The target was the abasic site processing protein from Verrucomicrobiota.

Target sequence: MCGRYTLHTNKKKLAEAIAKAIPETYAPDYNIAPGSDVLSISNESTAMMQWGLKTPQNFHVNARLEKADSTPRFRDAWEENRCLIPANGFYEWLNDGIRKQPYYIHSPLDDILYFAGLWFPSSVSDLQAHCVILTMEANNDVHDIHQRMPVCLSKNLHQDWLRNTLPKDEVLAFASKASFAKHTVSTRVNSTQNKDSRLIVATAPQNDEQMQLF

Starting minibinder sequence: RRYTPSEQRALVRENANPAMREFFDEILARFVAANGPADTEDSGDAFLKSLSRSFFEPGDDDDPDAARDIFPPL

The two are predicted to dock like this:
Amino acid sequence: MCGRYTLHTNKKKLAEAIAKAIPETYAPDYNIAPGSDVLSISNESTAMMQWGLKTPQNFHVNARLEKADSTPRFRDAWEENRCLIPANGFYEWLNDGIRKQPYYIHSPLDDILYFAGLWFPSSVSDLQAHCVILTMEANNDVHDIHQRMPVCLSKNLHQDWLRNTLPKDEVLAFASKASFAKHTVSTRVNSTQNKDSRLIVATAPQNDEQMQLF
Amino acid sequence: RRYTPSEQRALVRENANPAMREFFDEILARFVAANGPADTEDSGDAFLKSLSRSFFEPGDDDDPDAARDIFPPL
Repeated sequence: MCGRYTLHTNKKKLAEAIAKAIPETYAPDYNIAPGSDVLSISNESTAMMQWGLKTPQNFHVNARLEKADSTPRFRDAWEENRCLIPANGFYEWLNDGIRKQPYYIHSPLDDILYFAGLWFPSSVSDLQAHCVILTMEANNDVHDIHQRMPVCLSKNLHQDWLRNTLPKDEVLAFASKASFAKHTVSTRVNSTQNKDSRLIVATAPQNDEQMQLF
Repeated sequence: RRYTPSEQRALVRENANPAMREFFDEILARFVAANGPADTEDSGDAFLKSLSRSFFEPGDDDDPDAARDIFPPL
């Protein structure tokens, strides 16, 4: 699942890239986790939304692209409430049977990725809007780390996506072609209290003492 | 060093933000009500797997380690 990412682009550059106003509460973060307020782009505007859709039994952080258009929980949002979630890159942990090694995964070509997401409006009983990130089967660049990856959409698809006119089969076909670079990072990323730029720096793989903490 | 199940649970919780801590506490309370304390290696592991499943739609393939991946101990 996609459960950690970065958005550390300064507000001015981010506003230029998105061509929309950025909420005043936006702050750069190298370690964004579920339950955080995250930047979301809808067809009309930008907003900070809580990442995660809470129910009594679940905290949904992702929706599977393969099922989102038919799953009752996500179907209405698939039809009417698509969003984009900007990120500089994301983390995944490789489980090799001995240790869980964090990797930072990013585009070799673009500073900003755009995750396809679904959003859920505020209501009288829940005054905060929520979002989830769509996931798909990992491509060859990610599959050696994890079986799933976030659905990333290039800018030429954003208008059709946000207007709810981009079909699922086109989303899958285009997003599968994304290219990623990756490198190992410090286990400091494991604590969401760490949010500094050193988190994305390439770092030697963890040792056996780090393994004992898991 | 090796942590006890309760120490490991506390570290996972401490690595979570406030919204996730609230959810963590709710899921833990339900687990304890249904299964008893999560104080042995087996029951502590079962709790963390239950928390990991809560991130997924029922019937999806899950990641039983998702809680440890997103909120791993230090």

All structures and binding effects described here were computed, not measured.

The first candidate, a binder with Glu57→Met, was predicted to be a far weaker hit than the template, meaning the best design so far. In a binder loop, Glu57 had formed a salt bridge with target Arg73 and rested against His60 and Thr71. Methionine traded these for contact with target Arg64, suggesting that a hydrophobic chain suited this polar patch poorly.

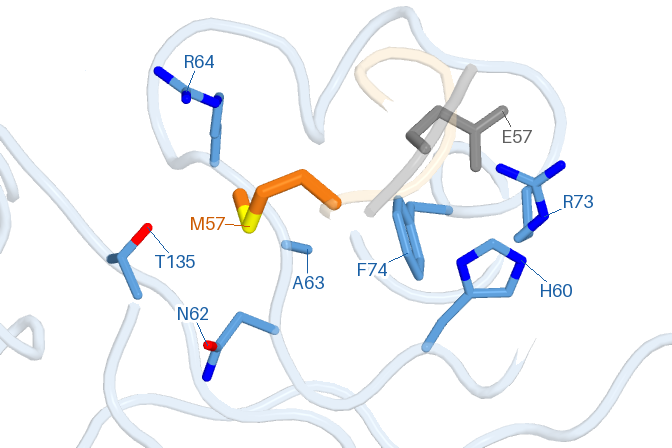
Glu57→Met, with the old side chain gray, the new one orange, and target residues including His60, Arg64 and Arg73 blue. Only one of the repeated predictions is pictured each time, with dashes for its possible hydrogen bonds; only those that persist from model to model count as bonds in the text.

Once Arg53→Pro was made, the predicted interaction was severely undermined. Arg53, in the binder's third helix, had only grazed target Asn58, and the proline variant could not be placed reliably. Proline lacks a backbone amide hydrogen and may have disrupted the helix just before its contacts with target Asn58 and Phe59.

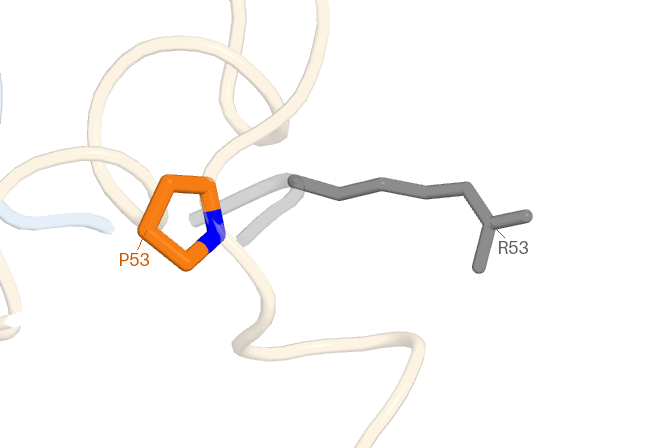
Arg53→Pro laid onto the earlier pose, with no target residue close enough to draw.

For Phe23→Ile, the prediction was reduced binding. In the binder's second helix, the ring had lain against target Lys54, Asn58 and Phe59, whereas the smaller isoleucine missed Asn58. Two binder backbone hydrogen bonds to Asn58 also disappeared, which may have mattered more than the ring itself.

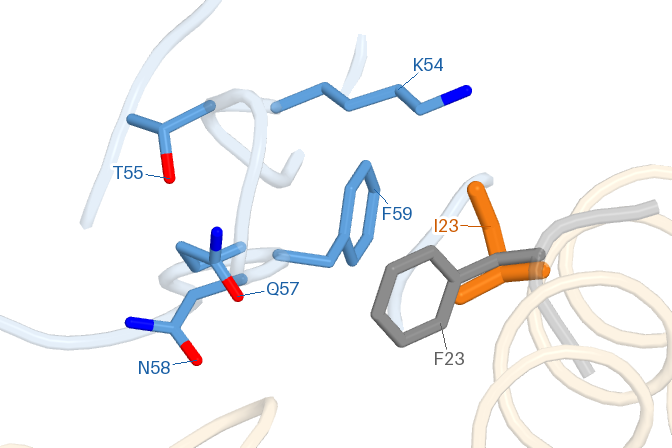
Phe23→Ile beside target Lys54, Asn58 and Phe59.

Predicted affinity after Asp69→Glu stood above that of the template. In the binder's fourth helix, aspartate had paired with target Lys100, while glutamate, one carbon longer, settled against target Met1 and His146. Reaching that site apparently outweighed the loss of binder Ile70's contacts with target Arg4 and Pro34. This candidate became the template.

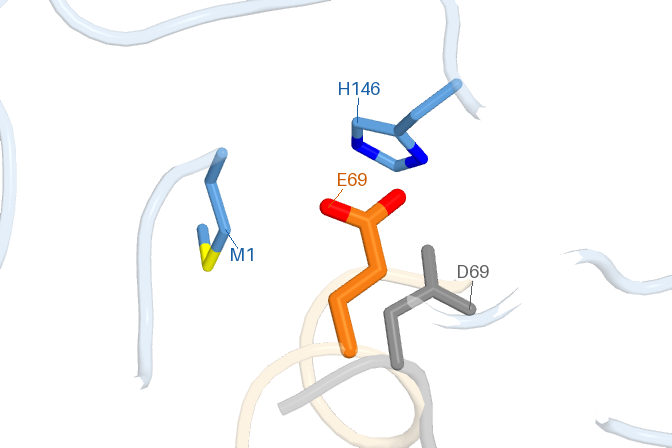
Asp69→Glu near target Met1 and His146, with the old binder laid onto the new pose.

The binder with Phe56→Val was modelled as a hit comparable to the template, which was retained. Either side chain let this loop position hydrogen-bond to target Asn58 through its backbone, so the ring seemed dispensable.

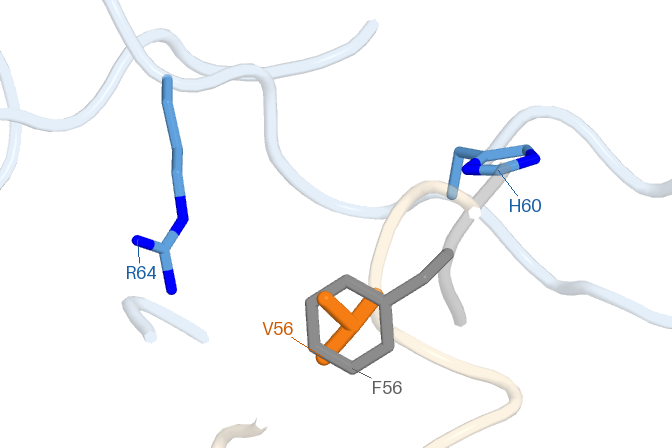
Phe56→Val near target His60 and Arg64.

Once Phe55→Leu was made, the computed interaction was greatly weakened. Leucine, in the binder's third helix, still met target Phe59 and added a backbone hydrogen bond with target Val61. However, the binder shifted, losing links to target Thr192, Asn58 and His60. The flat aromatic ring probably helped seat the wider interface.

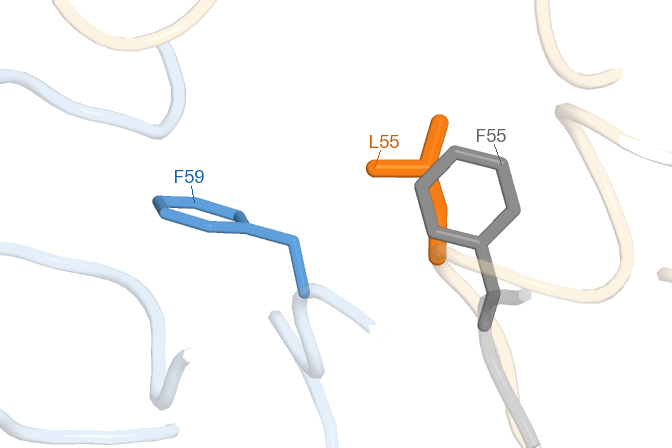
Phe55→Leu beside target Phe59.

For Phe56→Val + Glu57→Asp + Glu69→Asp, the prediction was enhanced binding. Binder Val56 kept the backbone bond to target Asn58, and the shorter Asp57 kept target His60 and Arg73 while releasing Thr71. Binder Asp69 now hydrogen-bonded to target His146 and the Met1 backbone, where glutamate had only rested against those residues. Binder Arg53 also gained a backbone bond to target Asn58. No single swap could take the credit, and all three entered the template.

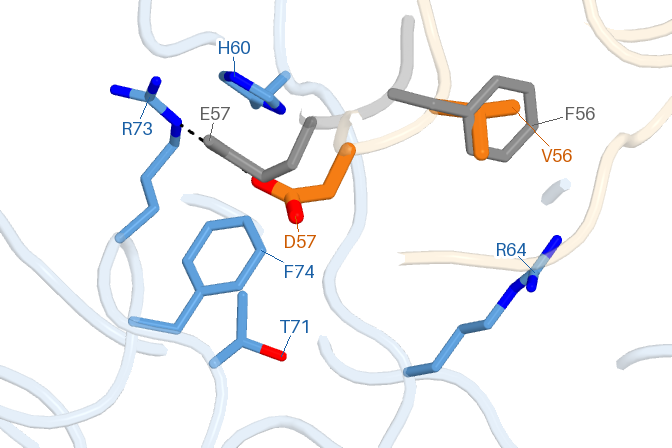
Glu57→Asp and Phe56→Val with target His60, Arg64, Thr71 and Arg73.

Expected affinity after Tyr3→Arg stood level with that of the template. Neither residue made a lasting target contact from this loop near the binder's start, and the swap was not kept.

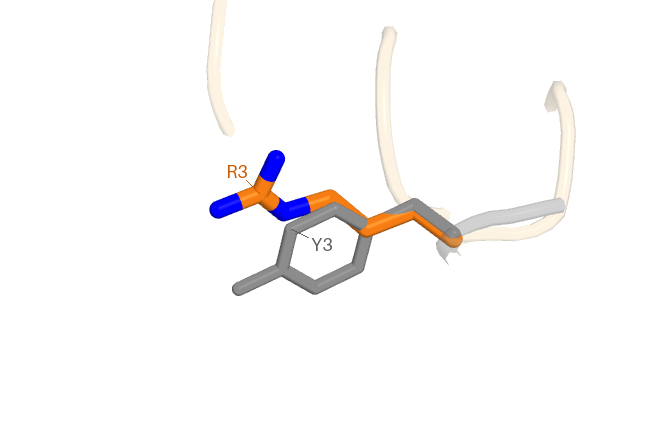
Tyr3→Arg, with no target residue near enough to show.

The binder with Ala19→His was a comparable hit in the prediction, leaving the template unchanged. Both residues leaned on target Gly35 from the second helix, so the larger ring apparently found room but no new partner.

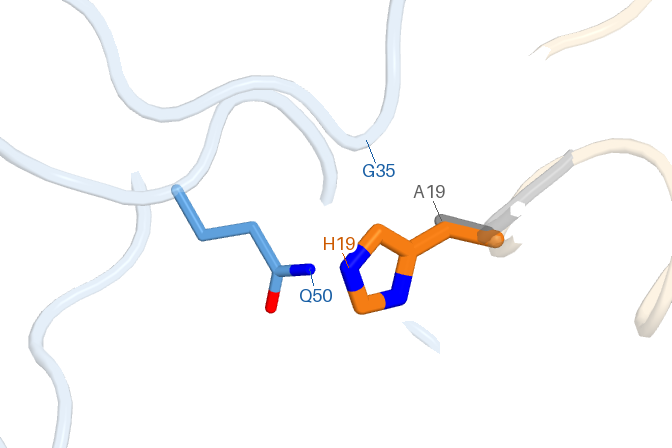
Ala19→His near target Gly35 and Gln50.

Once Phe23→Ile was made on this newer template, the predicted interaction was preserved, though the swap was not adopted. Isoleucine kept target Phe59 and exchanged Asn58 for Lys54. This time the binder's backbone bonds to Asn58 survived, which may explain why the same swap had cost more earlier.

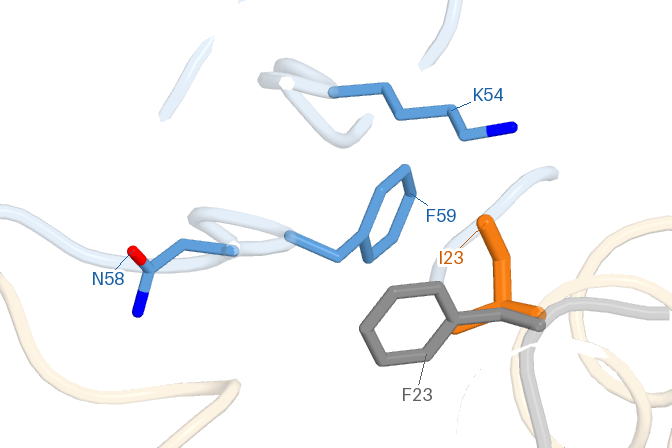
Phe23→Ile with target Lys54, Asn58 and Phe59.

For Asn17→Asp, the prediction was sharply reduced binding. This binder loop residue lost its hydrogen bond to the backbone of target Pro34 and lay against Ser36 instead. Asparagine's amide can donate a hydrogen bond to a backbone carbonyl, while the similarly shaped aspartate cannot, a likely reason for the drop.

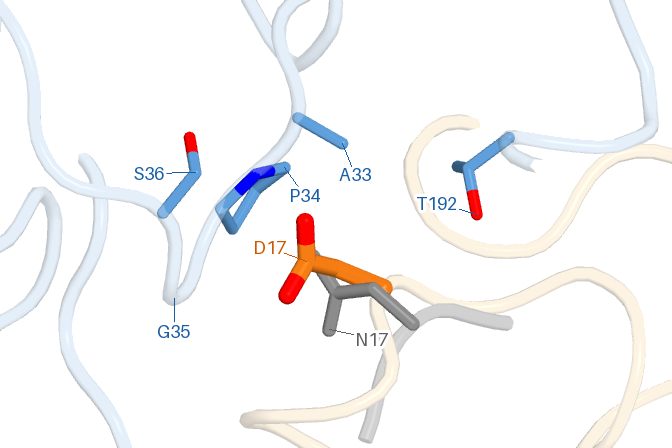
Asn17→Asp near target Pro34, Ser36 and Thr192.

Computed affinity after Arg1→Met + Phe55→Ser + Asp60→Leu stood far below that of the template. Binder position 1 had little contact to lose. Serine gave up the ring's close fit with target Met1 and Phe59, and leucine, in a loop, left target Arg64 and the Lys67 salt bridge for Thr71. Both losses were plausible causes, but their shares could not be separated.

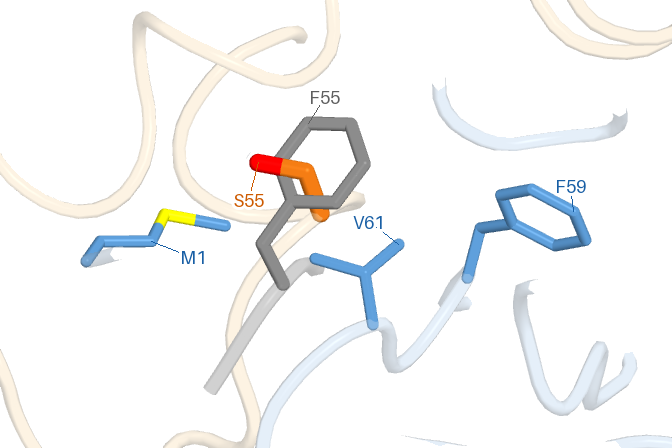
Phe55→Ser with target Met1, Phe59 and Val61.

The binder with Asp60→Leu + Asp69→Met + Pro72→Gln was predicted to be a much weaker hit. Leucine touched target Lys67 without a charge to pair with it. Methionine lost aspartate's hydrogen bonds to target Met1 and His146, lying instead against Met1, Gly3 and Trp93. Glutamine, in the binder's tail, left target Trp93 and Asn190 for the target's C-terminal end. The pose shifted and binder Asn15 lost its backbone pairing with target Thr192, so no one swap could be blamed.

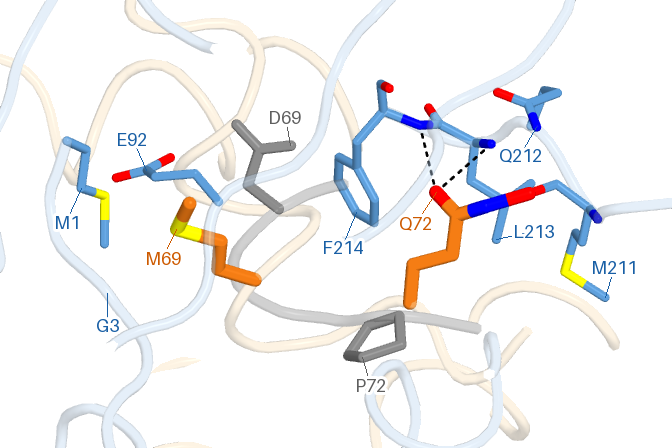
Asp69→Met and Pro72→Gln with target Met1, Gly3, Met211 and Phe214, the old binder laid onto the new pose.

Once Asp57→Thr was made, the modelled interaction was maintained, and the template stayed. Threonine lost the salt bridge to target Arg73 but hydrogen-bonded to His60 and touched Phe74. Set beside the methionine result, this suggested that a polar residue engaging His60 mattered more than charge.

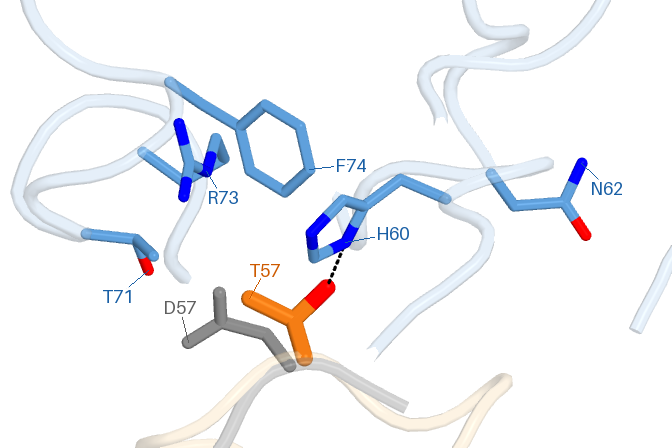
Asp57→Thr among target His60, Arg73 and Phe74.

For Pro73→Phe, the prediction was improved binding. Proline in the binder's tail had held no steady contact, whereas phenylalanine lay against target Asn190. Binder Asn15 meanwhile left Asn190 and rearranged its hydrogen bonding to target Ser191. The broad ring probably helped by covering more surface, and this candidate became the template.

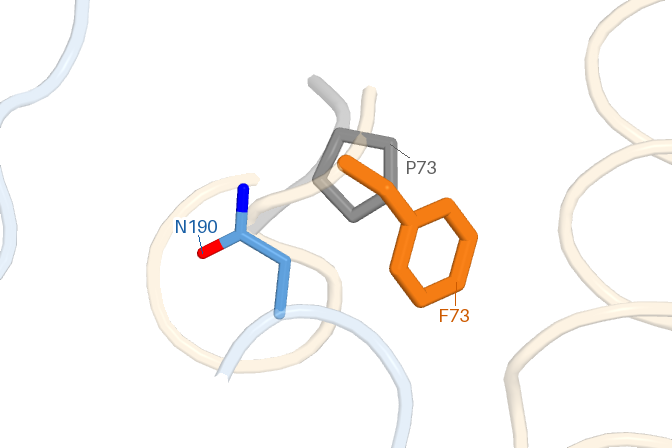
Pro73→Phe beside target Asn190.

Predicted affinity after Asn17→Ile + Glu26→Leu + Asp60→Ser stood below that of the template. Isoleucine touched target Gly35 and Thr192 but lost the Pro34 hydrogen bond. Leucine, in the second helix, lost a salt bridge to target Lys54, and serine lost those to target Arg64 and Lys67. Any of these missing polar links could have contributed.

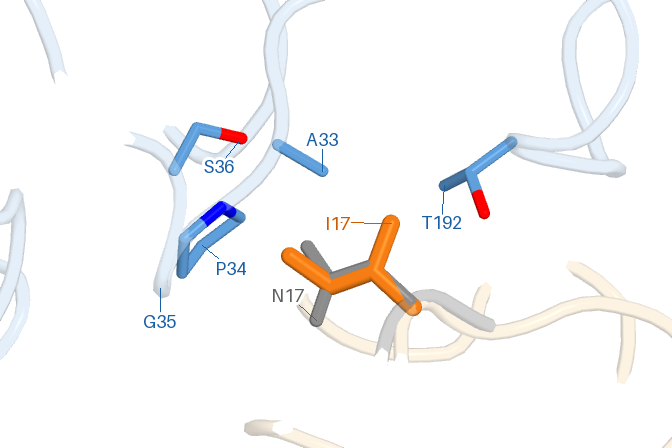
Asn17→Ile near target Pro34, Gly35 and Thr192.

The binder with Asp57→Glu was computed to be a hit comparable to the template and was set aside. Glutamate kept target His60 and Arg73 and reached Thr71 and Phe74, while binder Gly59 lost a backbone bond to target Lys67. Either acid seemed to serve.

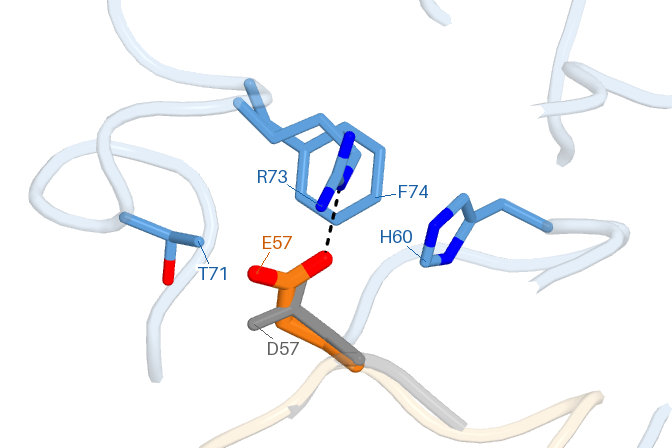
Asp57→Glu with target His60, Thr71, Arg73 and Phe74.

The best design carried Phe56→Val + Glu57→Asp + Pro73→Phe, with position 69 back at aspartate. It was predicted to bind far better than the starting design, with a confidently modelled interface.

Final sequence: RRYTPSEQRALVRENANPAMREFFDEILARFVAANGPADTEDSGDAFLKSLSRSFVDPGDDDDPDAARDIFPFL

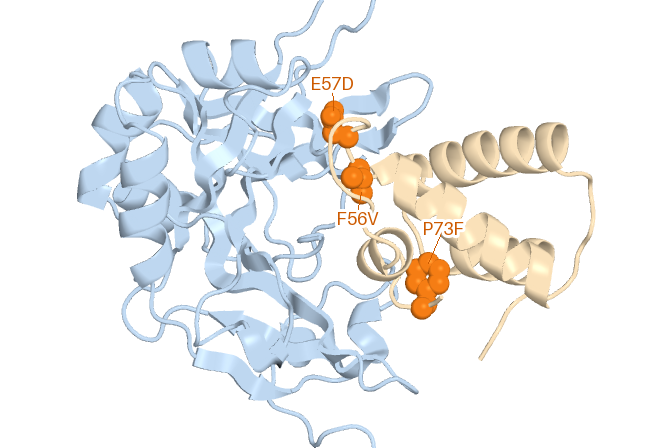
The final complex, with the target pale blue, the binder pale orange, and side chains that differ from the start as orange spheres.

Overall, the predictions favored an aromatic ring at binder position 55, against target Met1 and Phe59, flanked by backbone hydrogen bonds to target Asn58. They also favored a hydrogen-bond donor at binder 17 for target Pro34, a polar residue at 57 for target His60, and phenylalanine at 73 against target Asn190. An acid at binder 69 suited the area around target Met1 and Lys100, with the preferred length depending on the surrounding sequence. Acids at binder 26 and 60 complemented target Lys54, Arg64 and Lys67, although they were only ever removed in combinations. Binder positions 3, 19 and 56 tolerated the swaps tried, and 23 did so only in the later template. The predictions argued against proline at binder 53, a smaller nonaromatic residue at 55, aspartate at 17, methionine at 57, and stripping acids that faced the target's positive charges.